# Designing a minibinder against a RES domain-containing protein

The target, a RES domain-containing protein from the Bacteroidota/Chlorobiota group: MRVFRIEREKYLKTTLRGVGAALTDGFRWNSLNTYLVYTSESRALATLEIAVHLDLSEDLPTDRFYVEIDIPDSIEIAELRLEDLPNGWDAKPPILETQYIGDDFVRGHSAAVLKVPSSIVPFEYNYLINPGHRDASKISVVSKTPMVFDQRIGQSKHRR

The starting binder, 90 residues long: GRRGLDMLEAMEERARKGLEEVMRMDLPEEIKELAEELMKYAPESLRVLAVATKSFDELREARSASPEERERIFREVLRRGREALEREKR

The site comprised a helical stretch of the target, including E97, Y100, I101, D104 and R107, and the neighbouring segment from E76 to N87. The binder faced it mainly with its N-terminal loop and helices 1 and 3. All structures and effects described here come from modelling, and none was checked by experiment. Each round edited the best binder so far, called the reference, and was compared with it.

## Helix 1 and the N-terminal loop

Round 1 made R14->K in helix 1, where the arginine formed a salt bridge with target D104 and lay against G108. Predicted binding was much weaker, and no reliable complex emerged. Lysine keeps the charge, so arginine's reach and its forked, hydrogen-bonding tip probably mattered.

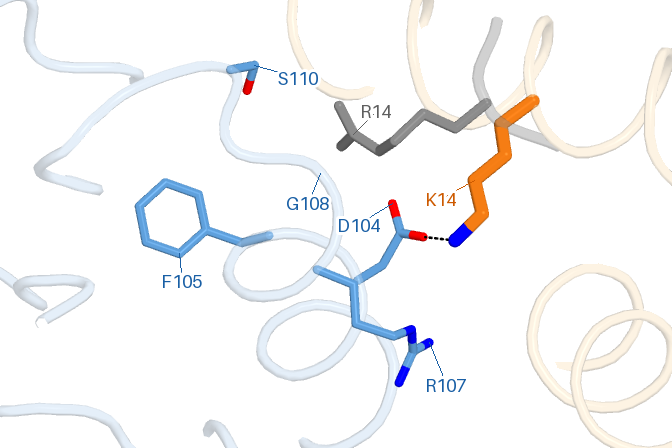
R14->K near target D104, R107 and G108, with the old side chain gray, the new one orange and target residues blue. Throughout, dashed lines are the polar contacts of just the one model drawn; the discussion ignores those that don't recur across predictions.

Round 2 tried R3->F at a loop residue that only grazed target I77. Predicted affinity was essentially unchanged, and the reference stayed. The phenylalanine merely brushed target E76, suggesting that this position offered a ring little to bury against.

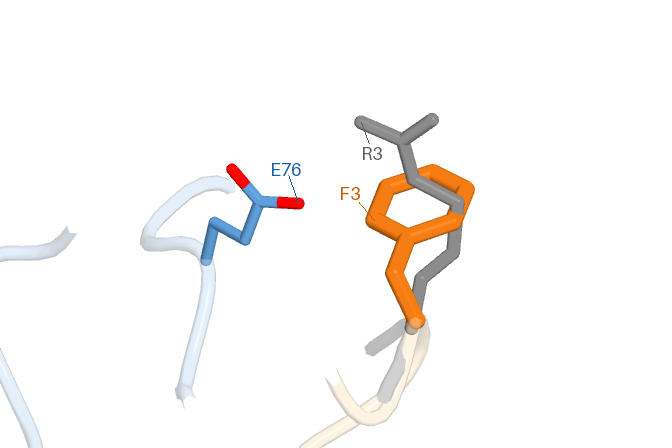
R3->F beside target E76.

In round 3, L8->V shortened a helix 1 side chain resting on target D84. Predicted binding was much stronger, and this became the reference. Valine still touched D84, while binder D6 gained a salt bridge with target R81, despite nearing the like-charged D84, and binder M7 formed a backbone hydrogen bond with target E79. The smaller residue may have let this end of the binder settle closer.

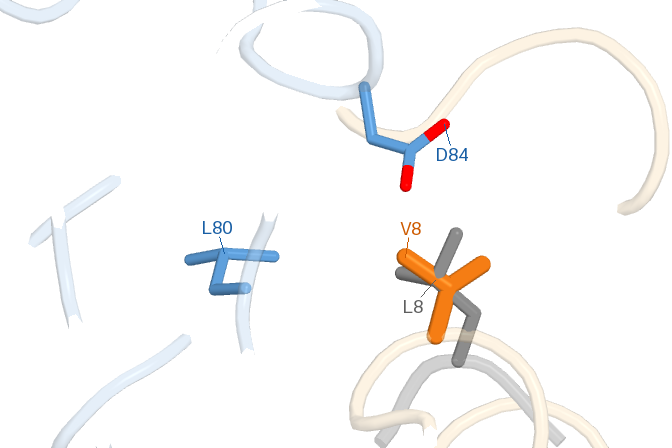
L8->V with target L80 and D84.

Round 4 combined R2->L + L5->Y + D57->L + R80->H. In the loop, R2 touched target I77, and L5 lay against target E76, A78 and S110 with its backbone bonded to E79. Binder D57 paired with target R107, and binder R80 hydrogen-bonded to target Y100. The predicted effect was strongly negative, leaving no dependable binding mode. Losing polar links may have contributed, but no edit could be singled out.

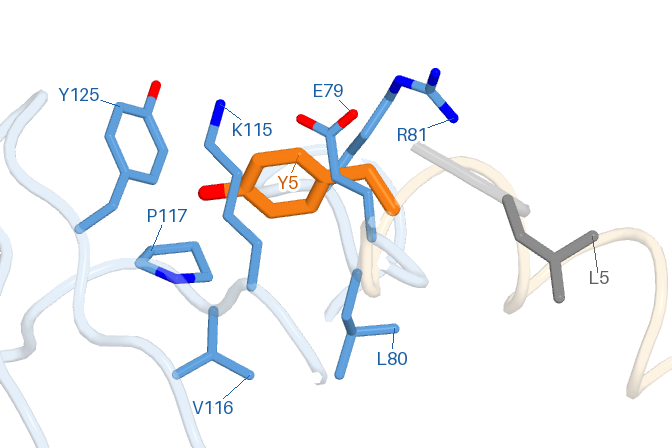
L5->Y, overlaid on the reference pose, near target E79, L80 and R81.

## Helix 3 and the surrounding contacts

Round 5 made E9->D + L46->T. Binder E9 had no lasting target contact, while L46 in helix 3 nestled among target D84, L85, P86 and I101. Predicted affinity was higher, and both edits were carried forward. D9 stayed clear of the target, whereas T46 kept P86 and hydrogen-bonded to the D84 backbone. A small hydroxyl-bearing residue plausibly suited that exposed backbone, although the two edits were not separated.

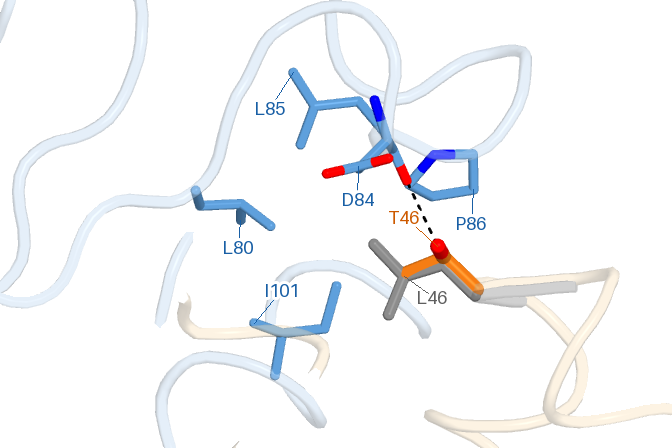
L46->T among target D84, L85, P86 and I101.

Round 6 introduced R3->Q + R47->Y + T53->N + K54->D. R3 made no persistent contact, but in helix 3, R47 touched target P86 and E97, T53 touched target D104, and K54 lay on target Y100. Predicted binding was far weaker, and the binder could not be placed with confidence. One possible cause was removing two positive charges and adding a negative one opposite an acidic surface.

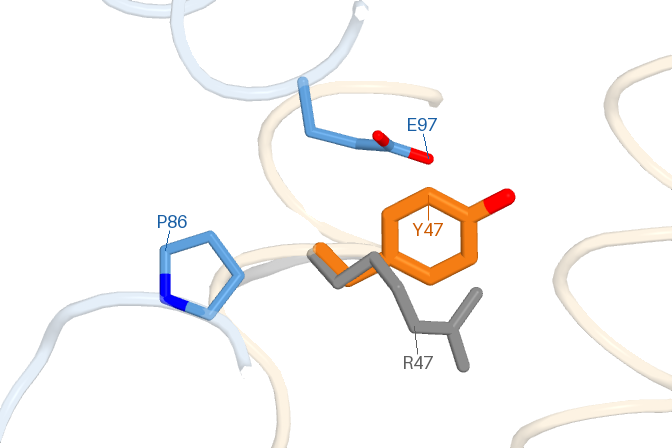
R47->Y, superimposed on the reference pose, beside target P86 and E97.

Round 7 paired M7->L + R47->N. The methionine packed against target L80, F105 and L114, and the arginine against target P86 and E97. The predicted effect was neutral, so neither was kept. Leucine preserved the hydrophobic contacts, and asparagine added a hydrogen bond to the target N87 backbone. Binder R14 and R80 lost hydrogen bonds to target S110 and Y100, respectively, perhaps cancelling any gain.

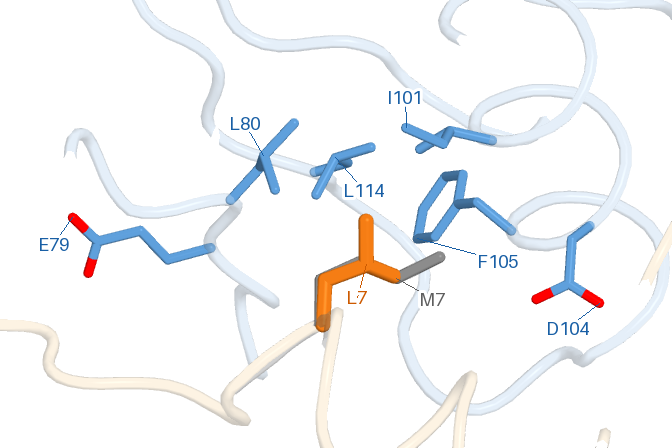
M7->L with target L80, F105 and L114.

Round 8 tested M11->W + R14->K + T46->F + V51->E. Binder M11 rested on target I101, R14 engaged target D104, G108 and S110, T46 bonded to the target D84 backbone, and V51 skimmed target E97 and Y100. Predicted affinity was much lower, with no credible complex. R14->K had been damaging alone and might have sufficed, though the added bulk and negative charge could also have hurt.

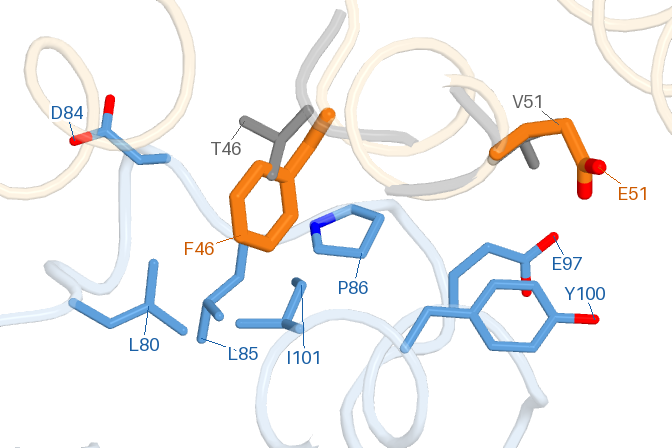
T46->F + V51->E, laid onto the reference pose, near target D84, P86, E97 and Y100.

Round 9 made K54->L, replacing the lysine that lay on target Y100. This was predicted to weaken binding greatly. Leucine still touched Y100 but also met target D103 and D104, and binder D6, M11 and R47 lost their contacts with target R81, I101 and P86, respectively. A branched, wholly nonpolar side chain probably suited this acidic edge poorly and shifted the binder.

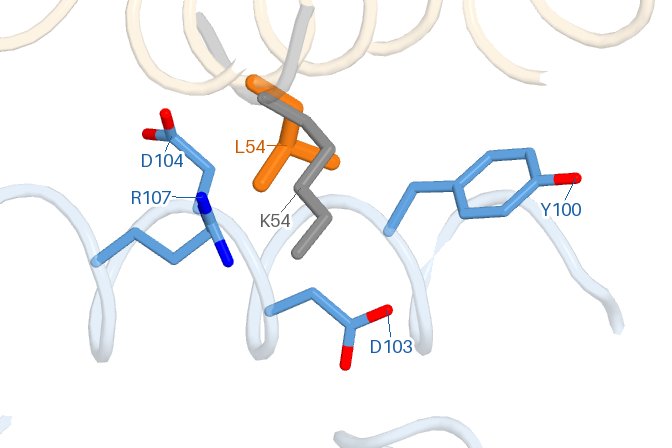
K54->L near target Y100, D103 and D104, with the old binder laid onto the new pose.

Round 10 combined L5->S + K54->Y + D57->N + E61->L. Binder L5 lay along the target's E76 to E79 segment, K54 touched target Y100, D57 paired with target R107, and E61 just reached R107. Predicted binding held about level, and the reference was retained. S5 hydrogen-bonded to target D84 as the loop's contacts rearranged, Y54 stayed on Y100, N57 touched R107 without a salt bridge, and L61 made no stable contact. In this combination, at least, position 54 did not need a positive charge.

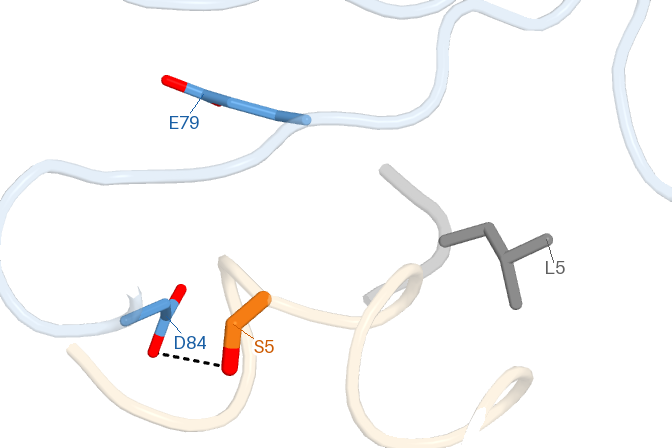
L5->S with target E79 and D84, the old binder overlaid on the new pose.

## The face opposite target I101 and D104

Round 11 tried M11->Y at the helix 1 residue resting on target I101. Predicted affinity fell sharply, and no trustworthy arrangement was found. A rigid ring probably could not follow the surface as flexible methionine did.

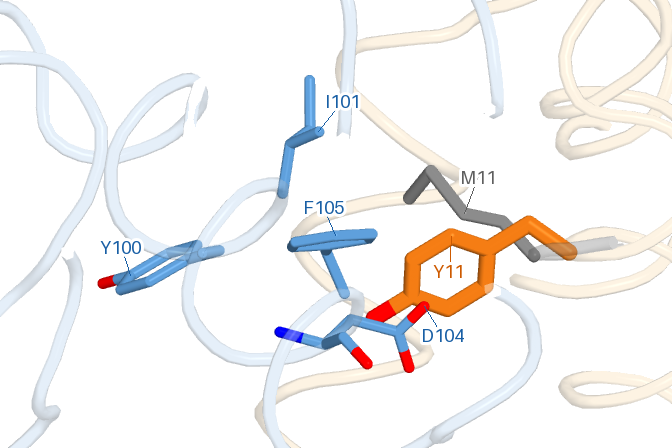
M11->Y, placed on the reference pose, near target Y100, I101, D104 and F105.

In round 12, T53->F changed the small helix 3 residue touching target D104. The predicted effect was strongly negative. Phenylalanine touched the same residue, so the contacts did not explain the loss, though a large nonpolar ring may have been a poor neighbour for a carboxylate.

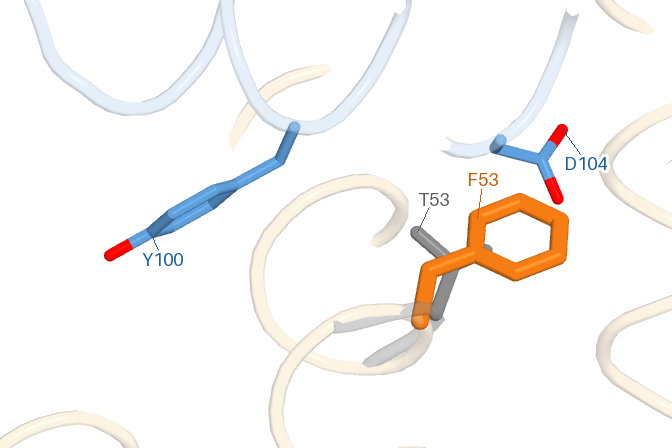
T53->F beside target Y100 and D104.

Round 13 made R3->D + M11->L + R14->H + V51->L. Binder R3 had no regular partner, and V51 only skimmed target E97 and Y100. M11 touched target I101, and R14 formed its salt bridge with target D104. Predicted binding was much weaker, and the binder's position became uncertain. Histidine is shorter than arginine and usually uncharged, making it a plausible cause, but the edit at 11 was also suspect.

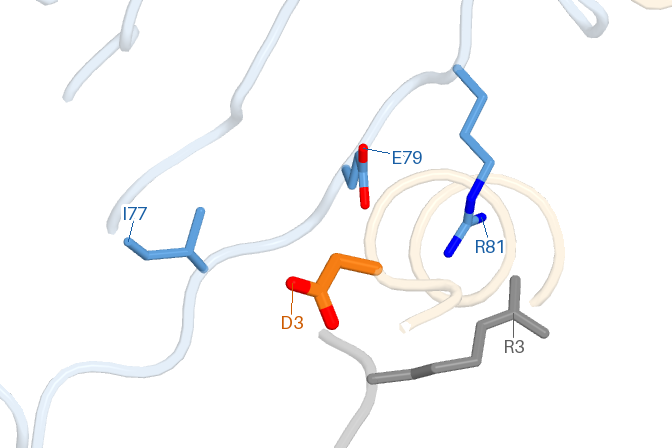
R3->D, overlaid on the reference pose, near target I77, E79 and R81.

Round 14 joined M11->R + K54->I, altering the contacts with target I101 and Y100, respectively. The pair was predicted to weaken binding severely and gave no convincing complex. Either edit could have been responsible, since one put a charge against a hydrophobic residue and the other resembled the leucine of round 9.

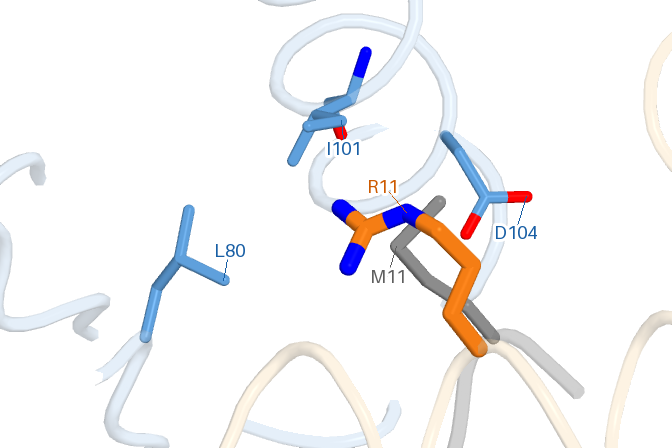
M11->R, set onto the reference pose, near target L80, I101 and D104.

## Contacts around target A78, P86 and Y100

Round 15 tested L5->K + R47->A. The leucine packed against target E76, A78 and S110, and the arginine against target P86 and E97. Predicted affinity was lower. Both replacements made only glancing contact, and the links from binder D6 to target R81 and from binder R80 to target Y100 disappeared. Looser packing at both positions was a likely explanation.

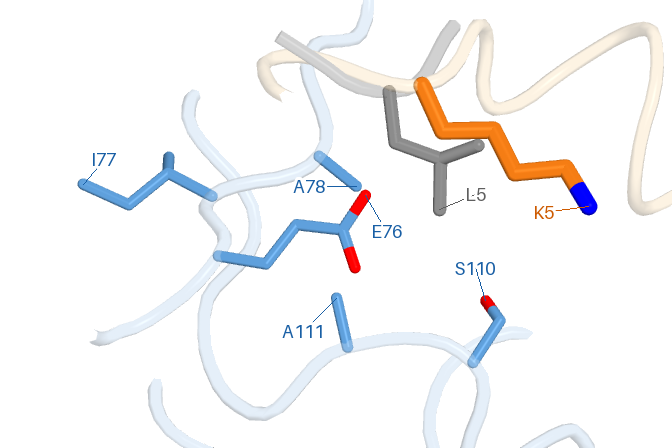
L5->K near target E76, I77, A78 and S110.

Round 16 made R47->W alone, again replacing the contact with target P86 and E97. Predicted binding was far weaker. Tryptophan left P86 and lay against target L96, E97 and Y100, while binder A50 lost target E97 and I101, and binder R14 lost its hydrogen bond to target S110. The bulky ring may have levered helix 3 out of place.

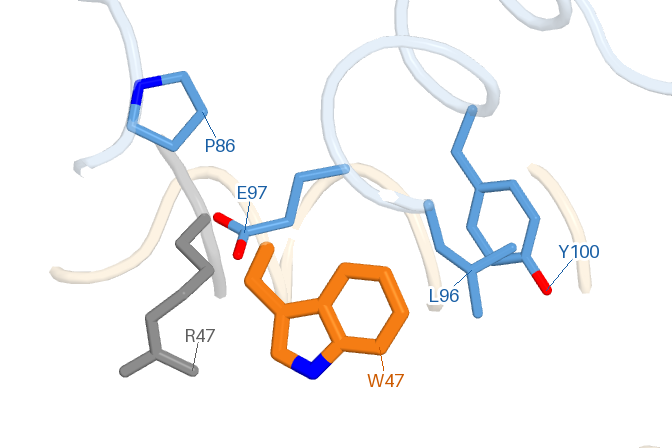
R47->W with target P86, L96, E97 and Y100.

Round 17 combined D6->T + A10->M + R47->N + K54->R. Binder D6 paired with target R81 but sat near the like-charged D84, and A10 scarcely reached target S110. R47 touched target P86 and E97, and K54 touched target Y100. The predicted effect was positive, and all four edits entered the reference.

T6 lay against target R81 without the charge conflict, and M10 packed against target S110. N47 hydrogen-bonded to target E97 and the N87 backbone. R54 kept target Y100 and added a salt bridge with D103, although it approached the positive R107. Better polar pairing may have helped, but no edit was isolated, and R47->N had brought no net gain alongside M7->L.

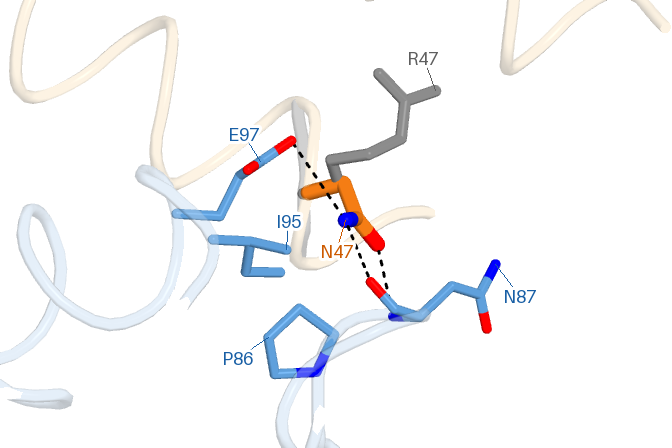
R47->N with target P86, N87, I95 and E97.

Round 18 tried L5->Y + M11->W + R54->K + R87->H. Binder L5 touched target E76, A78 and E79, M11 touched target I101, and R54 engaged target Y100 and D103. Binder R87, in helix 4, grazed target E97. Predicted affinity was much lower, and no well-defined complex remained. Tryptophan at 11 was a reasonable suspect given round 11, though the other edits could not be excluded.

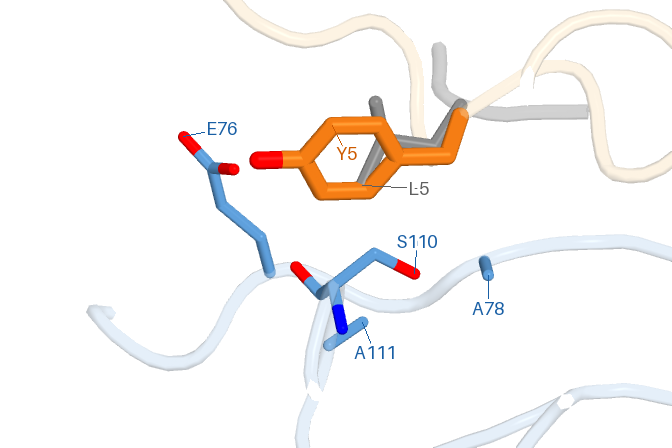
L5->Y, superimposed on the reference pose, near target E76, A78, S110 and A111.

## The final interface

The best design came from round 17 and carried D6->T + L8->V + E9->D + A10->M + L46->T + R47->N + K54->R. Its predicted binding was much stronger than that of the starting binder, and its interface was modelled with confidence.

Its sequence: GRRGLTMVDMMEERARKGLEEVMRMDLPEEIKELAEELMKYAPESTNVLAVATRSFDELREARSASPEERERIFREVLRRGREALEREKR

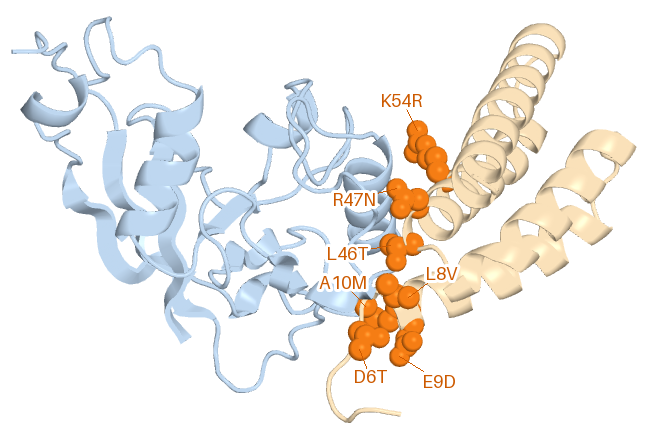
The whole final complex, with the target pale blue, the binder pale orange and side chains that differ from the start as orange spheres.

## What the target wants from a binder

In helix 1, the predictions favored a hydrophobic methionine or leucine at 7 against target L80, F105 and L114, a compact valine at 8 beside target D84, methionine at 11 on target I101, and arginine at 14 paired with target D104. Every variant altered at 11 or 14 lost much predicted affinity, although only M11->Y and R14->K were tested alone.

In helix 3, they favored small polar residues facing the target's backbone, with threonine at 46 for D84 and asparagine at 47 for N87, where arginine also served. Position 53 suited a small threonine beside target D104. Position 54 suited a long side chain with a polar end lying on target Y100, and arginine there also reached D103. The choices of T46, N47 and R54 rested on combined edits.

The predictions argued against aromatic bulk at binder positions 11, 47 and 53, branched hydrophobic residues at 54, and treating lysine as a substitute for arginine at 14.